# Designing an antibody Fv against a PepSY domain-containing protein

The target, a PepSY domain-containing protein from Thermoproteaceae: MYYYEEAPIAAMGRTPAEARVYKYVECSVVEKSATALTAMCKPNTLIKIYKQEGEGVEYVVEFTDTDTGLTEKYRVDLSTAVVIRRYLESRSR

The starting antibody, heavy and light variable domains: VH: QVQLQESGPGLVAPSQSLSITCTVSGFSLTSYLMNWVRQPPGKGLEWLGMILQSGSALYNSALKSRLSISKDNSKSQVFLKMNSLHTDDTARYYCARLVGSAMDYWGQGTTLTVSS VL: DIVLTQSPASLSASVGETVTITCRASGNVNNRLAWYQQKQGKSPQLLVYYASKLADGVPSRFSGSGSGTQYSLKINSLQPDDFGSYYCQHSVWLPYTFGGGTKLEIK

Folding the sequences together gives this model.
């Protein structure tokens, strides 16, 4: 049973990385390992999740636009990384 | 004046390793994605992989176990390493810049011959 | 992987003629299709990207068209400098793949 308090949508704890990832509905996983995953999502976006080297458990979600080369990074905790990884896998064919 | 130039060993024996360097000028590697492409003699083009602005690399899955792509932004250099060479790896190797999801500038290419 | 099939594999034409080269994709590439020219002994050069946009410096006698799985490169009024090989390439998914090429020879 996974019942917990429901909050208003704006206060549900959805991170900026999650909100951005959920805009992508069609993807293809191009690389994965125990600690990393890369997907190419329409349109022309590479999304990479990887474990950050360091003392704590910290992950990075990178968005790269293949039209411009622009890369934007989000630092996320493990639980968020797991949710994003599962989402990207569910959108992949 | 964007320029890319590959340099490599030319002739290598089977089972050895390849290291090719792409030196760029006229733009910063921190602002663009870079690709590696090869072309066997008399044949078409094969995409090998790319390196992201972050320094992370992606590979053609057929070759991934043997490929490594890296870069040094301060030296304006991108590196291709390939292990366990076969004669089928004989080709001209190109680096290319990615813009608009297409390769707008290519180096001249460097020829690798894998032969006993 | 998306397979790109070019046709014809080769053709002969005279200076001044108009030719069309086609590229068929095994899946929808959503106009993420580029065309390259490769003269013998030289590196590829970008002609067209996004199916129909001319790269900087490319003469207007080149044009790209198509959508979905069917794309074409048209070369009006061939010049001596246009003979060589032509490749299409998609960028909708990884790996990027190229067509097998079309060799354009002088008649």
């Amino acid at each position: 049973m996974y019942y917990y308090e429901e909050a208003p949508i704006a206060a549900m704890g959805r991170t900026p990385a999650e909100a951005r990832v959920y805009k992508y509905v069609e993807c293809s996983v191009v690389e994965k390992s125990a600690t990393a995953l890369t997907a190419m999502c329409k349109p022309n976006t590479l999304i990479k999740i990887y474990k950050q080297e360091g003392e704590g458990v910290e992950y990075v979600v990178e968005f790269t636009d293949t039209d411009t080369g622009l890369t934007e990074k989000y630092r996320v905790d493990l639980s968020t990384a797991v949710v994003i990884r599962r989402y990207l896998e569910s959108r992949s064919r | 004046q964007v320029q890319l130039q590959e340099s490599g060993p030319g002739l290598v024996a089977p089972s050895q390793s390849l290291s090719i360097t792409c030196t760029v000028s006229g733009f910063s590697l921190t602002s663009y994605l870079m690709n590696w492409v090869r072309q066997p003699p008399g044949k078409g083009l094969e995409w090998l992989g790319m390196i992201l602005q972050s320094g992370s690399a992606l590979y053609n899955s057929a070759l991934k176990s043997r490929l490594s792509i890296s870069k040094d932004n301060s030296k304006s250099q991108v590196f291709l390493k390939m292990n366990s060479l076969h004669t089928d790896d004989t080709a001209r190797y190109y680096c290319a810049r990615l813009v608009g999801s297409a390769m707008d500038y290519w180096g001249q290419g460097t020829t690798l011959t894998v032969s006993s | 992987d998306i397979v790109l099939t070019q046709s014809p594999a080769s053709l002969s034409a005279s200076v001044g003629e108009t030719v069309t080269i086609t590229c068929r994709a095994s899946g929808n590439v959503n106009n993420r299709l580029a065309w390259y020219q490769q003269k013998q002994g030289k590196s590829p050069q970008l002609l067209v990207y996004y199916a129909s946009k001319l790269a900087d410096g490319v003469p207007s006698r080149f044009s790209g068209s198509g959508s979905g799985t069917q794309y074409s490169l048209k070369i009006n009024s061939l010049q001596p400098d246009d003979f060589g090989s032509y490749y299409c390439q998609h960028s909708v998914w990884l790996p990027y793949t190229f067509g097998g090429g079309t060799k354009l020879e002088i008649k």

Numbering runs sequentially along each chain. Antibody residues are marked heavy or light, and the rest belong to the target. Every structure and binding outcome here is a computer prediction, not a measurement.

The site spans several strands and their connecting loops. Heavy CDR3, with light Arg32 and Tyr50, meets the loop carrying Thr66 and Asp67. Heavy CDR2 lies across Thr38, Leu46, Lys48 and Gly69 to Thr71, while light CDR3 covers Glu26 to Ser28, Val30, Met40 and Lys42. Each design modifies the best so far, called the working design, which begins as the starting antibody.

## In and around the Thr66 loop

Consider tyrosine in place of heavy Leu33, in CDR1. Does it raise, lower or preserve binding?

Prediction: It lowers binding sharply. Leucine rests against Thr64 and Thr66, whereas the tyrosine design has no reliable bound arrangement. The larger ring may not fit there.

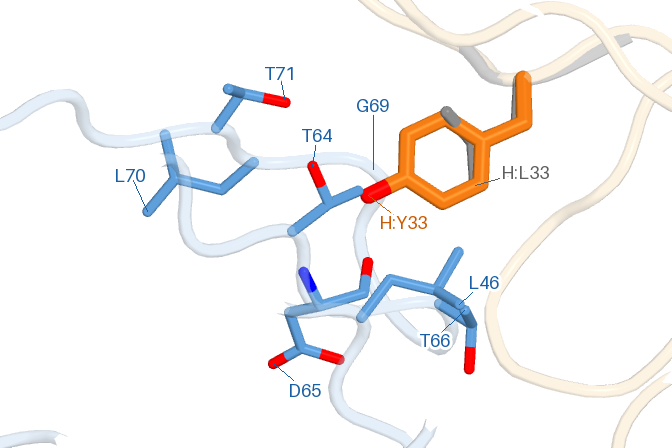
Tyrosine in place of heavy Leu33, overlaid on the earlier pose near Thr64 and Thr66, with the old side chain gray, the new orange and target residues blue. Each close-up shows one of several predicted models, with close polar atoms joined by dashes; a bond that most other predictions lack is treated as absent in the text.

Does phenylalanine in place of heavy Leu98, in CDR3, strengthen binding?

Prediction: No, binding gets much weaker. Leucine contacts Thr66, and with phenylalanine the complex becomes uncertain. Both are hydrophobic, so shape probably matters.

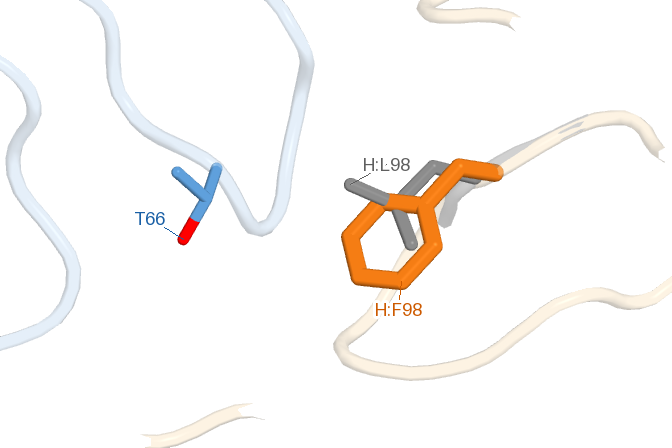
Phenylalanine in place of heavy Leu98, beside Thr66.

Claim: methionine in place of heavy Ser31, in CDR1, leaves binding about equal. True or false?

Prediction: False; it binds worse. Both side chains only graze Thr68 and Gly69, so the contacts do not explain the loss.

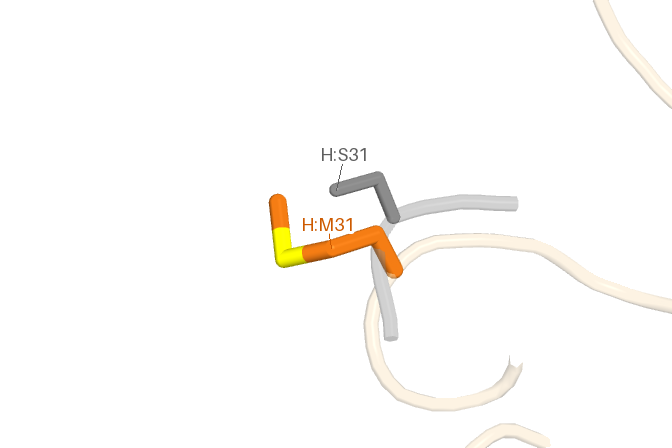
Methionine in place of heavy Ser31, with no target residue near enough to draw.

Consider glutamate in place of heavy Ser101, in CDR3. Does binding rise, fall or hold?

Prediction: It falls steeply. Serine hydrogen-bonds to Thr66 and Asp67 and pairs with the Thr66 backbone. Glutamate yields no dependable pose, perhaps being too long, as well as negative beside Asp67.

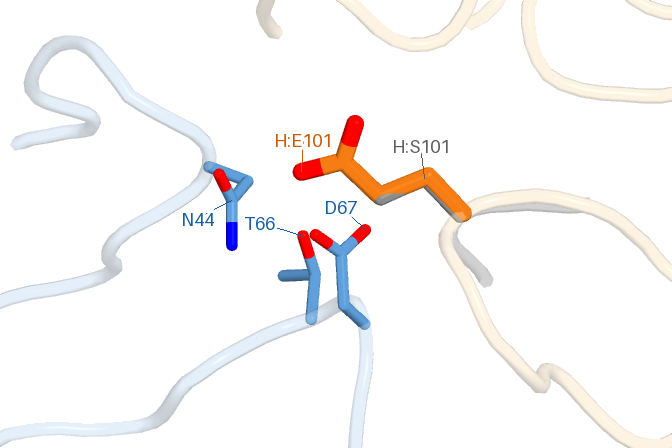
Glutamate in place of heavy Ser101, overlaid on the earlier pose near Thr66 and Asp67.

Does aspartate in place of light Tyr50, in CDR2, strengthen binding?

Prediction: No, it weakens binding greatly. Tyrosine lies against Asp67 and hydrogen-bonds to it, while the aspartate design cannot be placed with confidence. Aspartate is normally a poor hydrogen-bond donor and would likely repel Asp67.

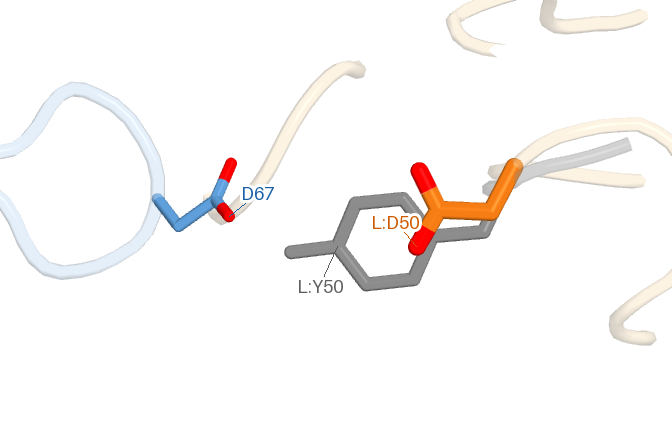
Aspartate in place of light Tyr50, beside Asp67.

Claim: glutamine in place of heavy Leu33, with tyrosine in place of heavy Gln53 in CDR2, leaves binding about equal. True or false?

Prediction: False; it binds far worse. Leucine touched Thr64 and Thr66, and Gln53 lay along Gly69 to Thr71, hydrogen-bonding at both ends. No trustworthy pose remains, and either change could be responsible.

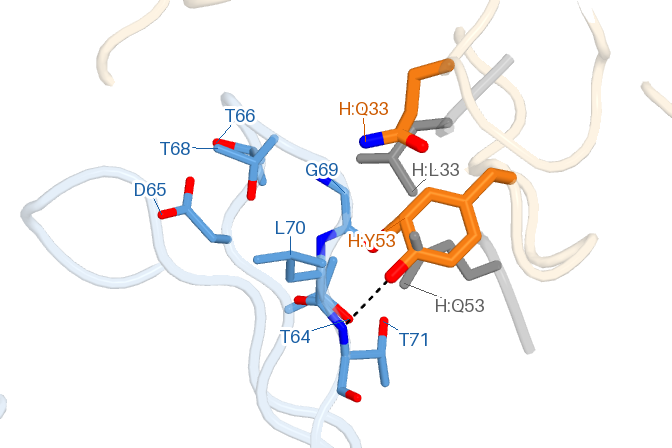
Glutamine in place of heavy Leu33 and tyrosine in place of heavy Gln53, near Thr64, Thr66, Gly69 and Thr71.

Consider arginine in place of heavy Ser54, in CDR2. Does it raise, lower or preserve binding?

Prediction: It lowers binding sharply. Serine just brushes Glu62 and Lys73. Arginine might seem a partner for Glu62, but the complex becomes uncertain, possibly through crowding or repulsion from Lys73.

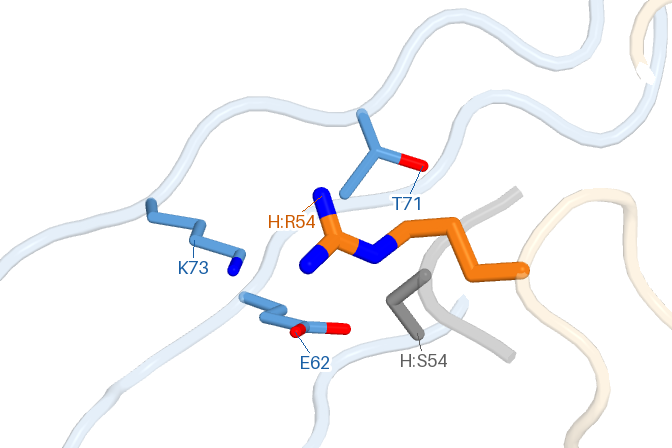
Arginine in place of heavy Ser54, near Glu62, Thr71 and Lys73.

Does phenylalanine in place of heavy Ser101 strengthen binding?

Prediction: No, binding gets much weaker, with no clear pose. Phenylalanine cannot supply serine's side-chain hydrogen bonds to Thr66 and Asp67. Together with the glutamate result, this suggests the position needs something small and polar.

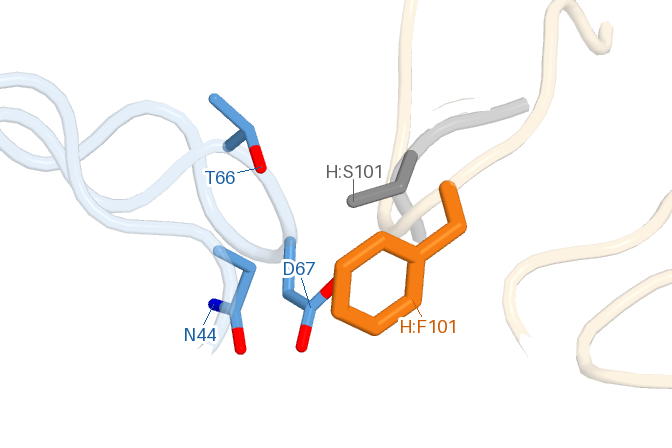
Phenylalanine in place of heavy Ser101, overlaid on the earlier pose near Thr66 and Asp67.

Claim: leucine in place of heavy Gly100, in CDR3, leaves binding about equal. True or false?

Prediction: False; it binds better and becomes the working design. The backbone hydrogen bond to Asp67 persists. Elsewhere, light Asn30 gains contact with Lys42 and light Arg32 loses contact with Asn44. Leucine adds no contact of its own, so it may help by restricting a flexible loop.

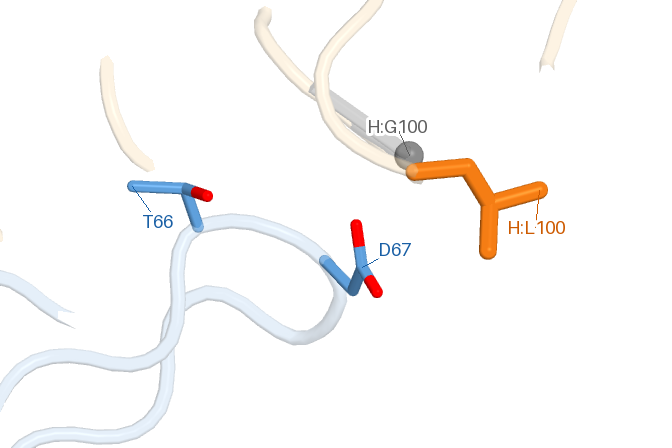
Leucine in place of heavy Gly100, near Thr66 and Asp67.

Consider asparagine in place of heavy Ser31. Does binding rise, fall or hold?

Prediction: It holds about level, and the working design keeps serine. Asparagine grazes only Thr68, where serine also grazed Gly69. This peripheral position seems to tolerate a small polar residue better than methionine.

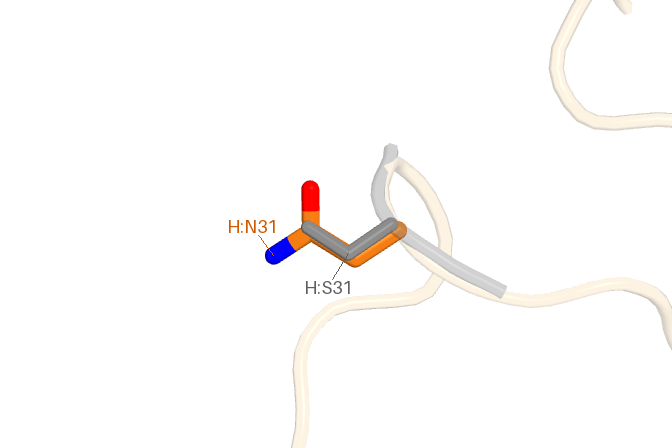
Asparagine in place of heavy Ser31, with no target residue near enough to draw.

## Light CDR3 and the CDR2 loops

Does phenylalanine in place of light Trp93, in CDR3, strengthen binding?

Prediction: Yes, greatly, and the change is carried forward. The smaller ring keeps the contacts with Glu26, Cys27, Ser28, Met40 and Lys42, giving up the target's Arg93. Heavy Ser101 now nestles against Thr66, light Asn28 gains a backbone hydrogen bond to Lys42, and light Arg32 regains Asn44, although heavy Gln53 loses its bonds to Thr71. A compact ring may let the whole antibody seat better.

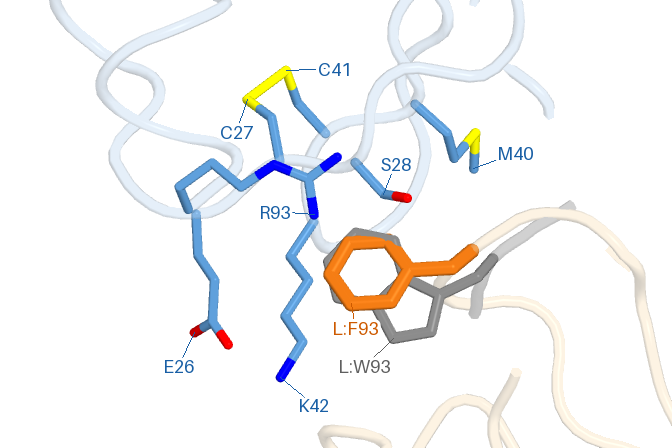
Phenylalanine in place of light Trp93, among Glu26, Cys27, Ser28, Met40 and Lys42.

Claim: threonine in place of heavy Ser56, in CDR2, leaves binding about equal. True or false?

Prediction: False; it binds far worse. Threonine keeps the hydrogen bond to Lys48 and also leans on it, while heavy Leu52 reaches Leu46 and heavy Gln53 bonds to Thr71 again. However, heavy Ser101 loses its close fit against Thr66 and a hydrogen bond to that backbone. The extra methyl may shift the antibody, trading important contacts for lesser ones.

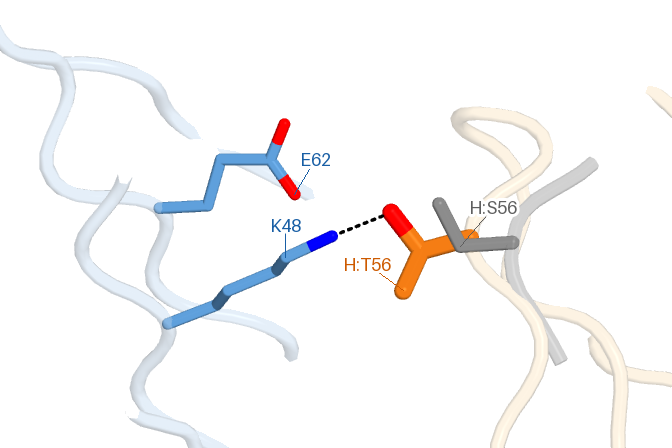
Threonine in place of heavy Ser56, near Lys48 and Glu62.

Consider proline in place of heavy Gln53, with histidine in place of light Tyr50. Does the pair raise, lower or preserve binding?

Prediction: It raises binding, and both changes enter the working design. Proline still touches Gly69 but lacks glutamine's hydrogen bond to it. Histidine keeps the hydrogen bond to Asp67 without tyrosine's packing. Heavy Leu52 gains Leu46 and Thr64, and heavy Ser54 bonds to Glu62, while heavy Ser56 loses its bond to Lys48. Proline may reshape its loop favorably, but neither change can be credited alone.

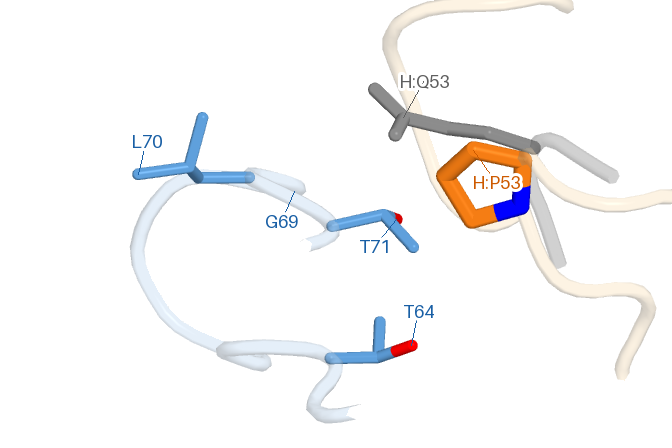
Proline in place of heavy Gln53, near Thr64, Gly69 and Thr71.

Does isoleucine in place of light Phe93, with serine in place of light Leu94, strengthen binding?

Prediction: No, binding gets much weaker. Phenylalanine covered the patch around Cys27 and Met40, and leucine touched Val30; the new design has no reliable pose. Reduced hydrophobic coverage is a plausible cause, though the two effects cannot be separated.

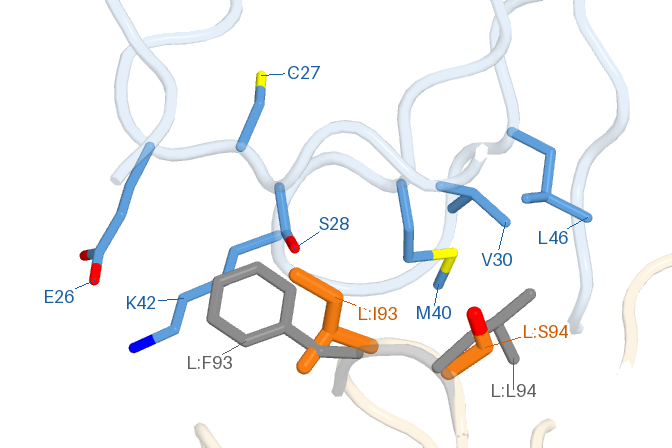
Isoleucine in place of light Phe93 and serine in place of light Leu94, overlaid on the earlier pose near Cys27, Val30 and Met40.

## Heavy CDR3 and light CDR1

Claim: tyrosine in place of heavy Leu98, with aspartate in place of light Asn28, leaves binding about equal. True or false?

Prediction: False; it binds far worse. Tyrosine still contacts Thr66, and aspartate keeps the backbone bond to Lys42. Yet heavy Ser101 loses its hydrogen bonds to the Thr66 backbone, and heavy Leu33 leaves Thr64. Crowding by the ring would fit the earlier phenylalanine result, but aspartate may contribute.

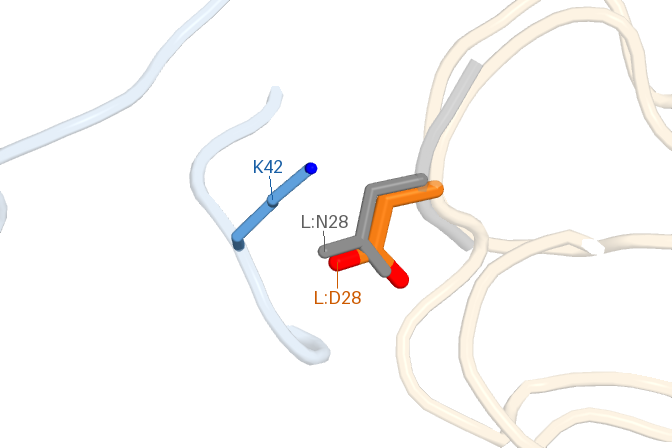
Aspartate in place of light Asn28, beside Lys42.

Consider methionine in place of heavy Leu98. Does binding rise, fall or hold?

Prediction: It falls. Methionine only skims Thr66, and the packing of heavy Leu33 against Thr64 and heavy Ser101 against Thr66 is lost. Leucine's branched shape seems to support its neighbors' fit.

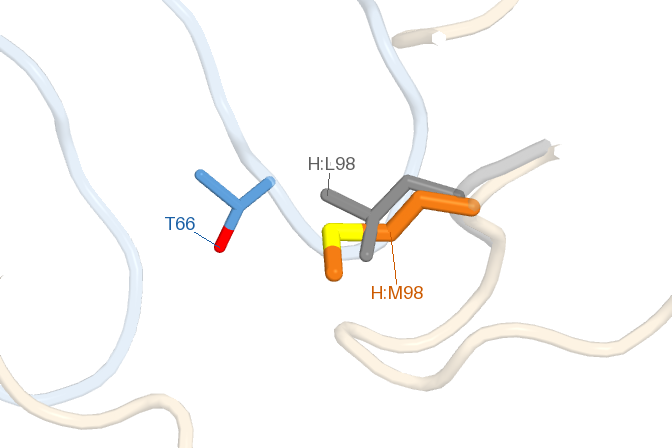
Methionine in place of heavy Leu98, beside Thr66.

Does proline in place of heavy Leu98, with isoleucine in place of light Arg32, strengthen binding?

Prediction: No, it weakens binding greatly, leaving the complex uncertain. Leucine contacted Thr66, while arginine lay against Pro43 and Asn44 and formed a salt bridge with Asp67. Isoleucine cannot make that bridge and proline may distort heavy CDR3, so either could be responsible.

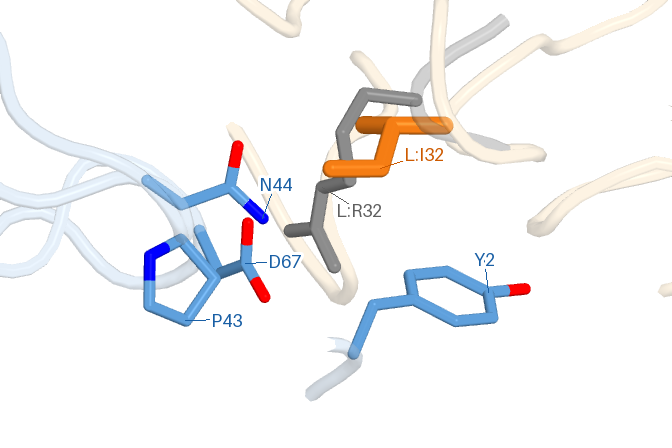
Isoleucine in place of light Arg32, near Pro43, Asn44 and Asp67.

## The whole interface

The best design carries heavy Pro53 and Leu100 with light His50 and Phe93. It is predicted to bind far better than the starting antibody, with a confidently modelled interface.

Its sequence: VH: QVQLQESGPGLVAPSQSLSITCTVSGFSLTSYLMNWVRQPPGKGLEWLGMILPSGSALYNSALKSRLSISKDNSKSQVFLKMNSLHTDDTARYYCARLVLSAMDYWGQGTTLTVSS VL: DIVLTQSPASLSASVGETVTITCRASGNVNNRLAWYQQKQGKSPQLLVYHASKLADGVPSRFSGSGSGTQYSLKINSLQPDDFGSYYCQHSVFLPYTFGGGTKLEIK

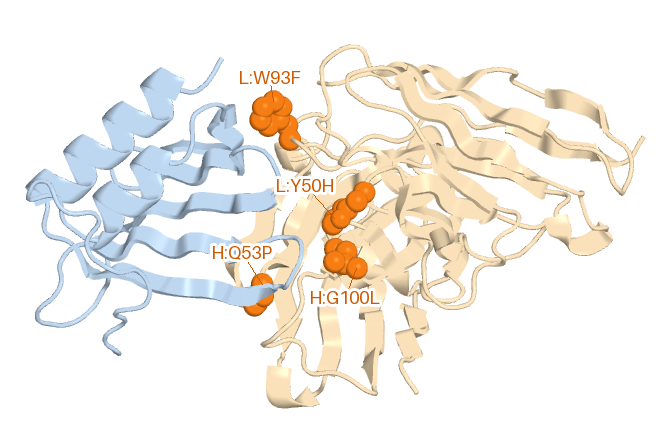
The final complex, with the target pale blue, the antibody pale orange and the side chains that differ from the start as orange spheres.

The predictions favor a close fit around Thr66 and Asp67: leucines at heavy 33 and 98, a small hydrogen-bonding serine at heavy 101, and leucine over glycine at heavy 100. Asp67 is best served by a donor at light 50 and, apparently, the positive charge of light Arg32.

On the strands, they favor phenylalanine over tryptophan at light 93, with light Leu94 against Val30. Heavy Leu52 and Leu58 cover Leu46, heavy Lys64 pairs with Glu31, and small serines suit heavy 54 and 56. Heavy Pro53 is supported only in combination with light His50.

The predictions disfavor aromatic rings at heavy 33, 98 and 101, acidic side chains facing Asp67, and added contacts that come at the expense of heavy Ser101's hold on Thr66.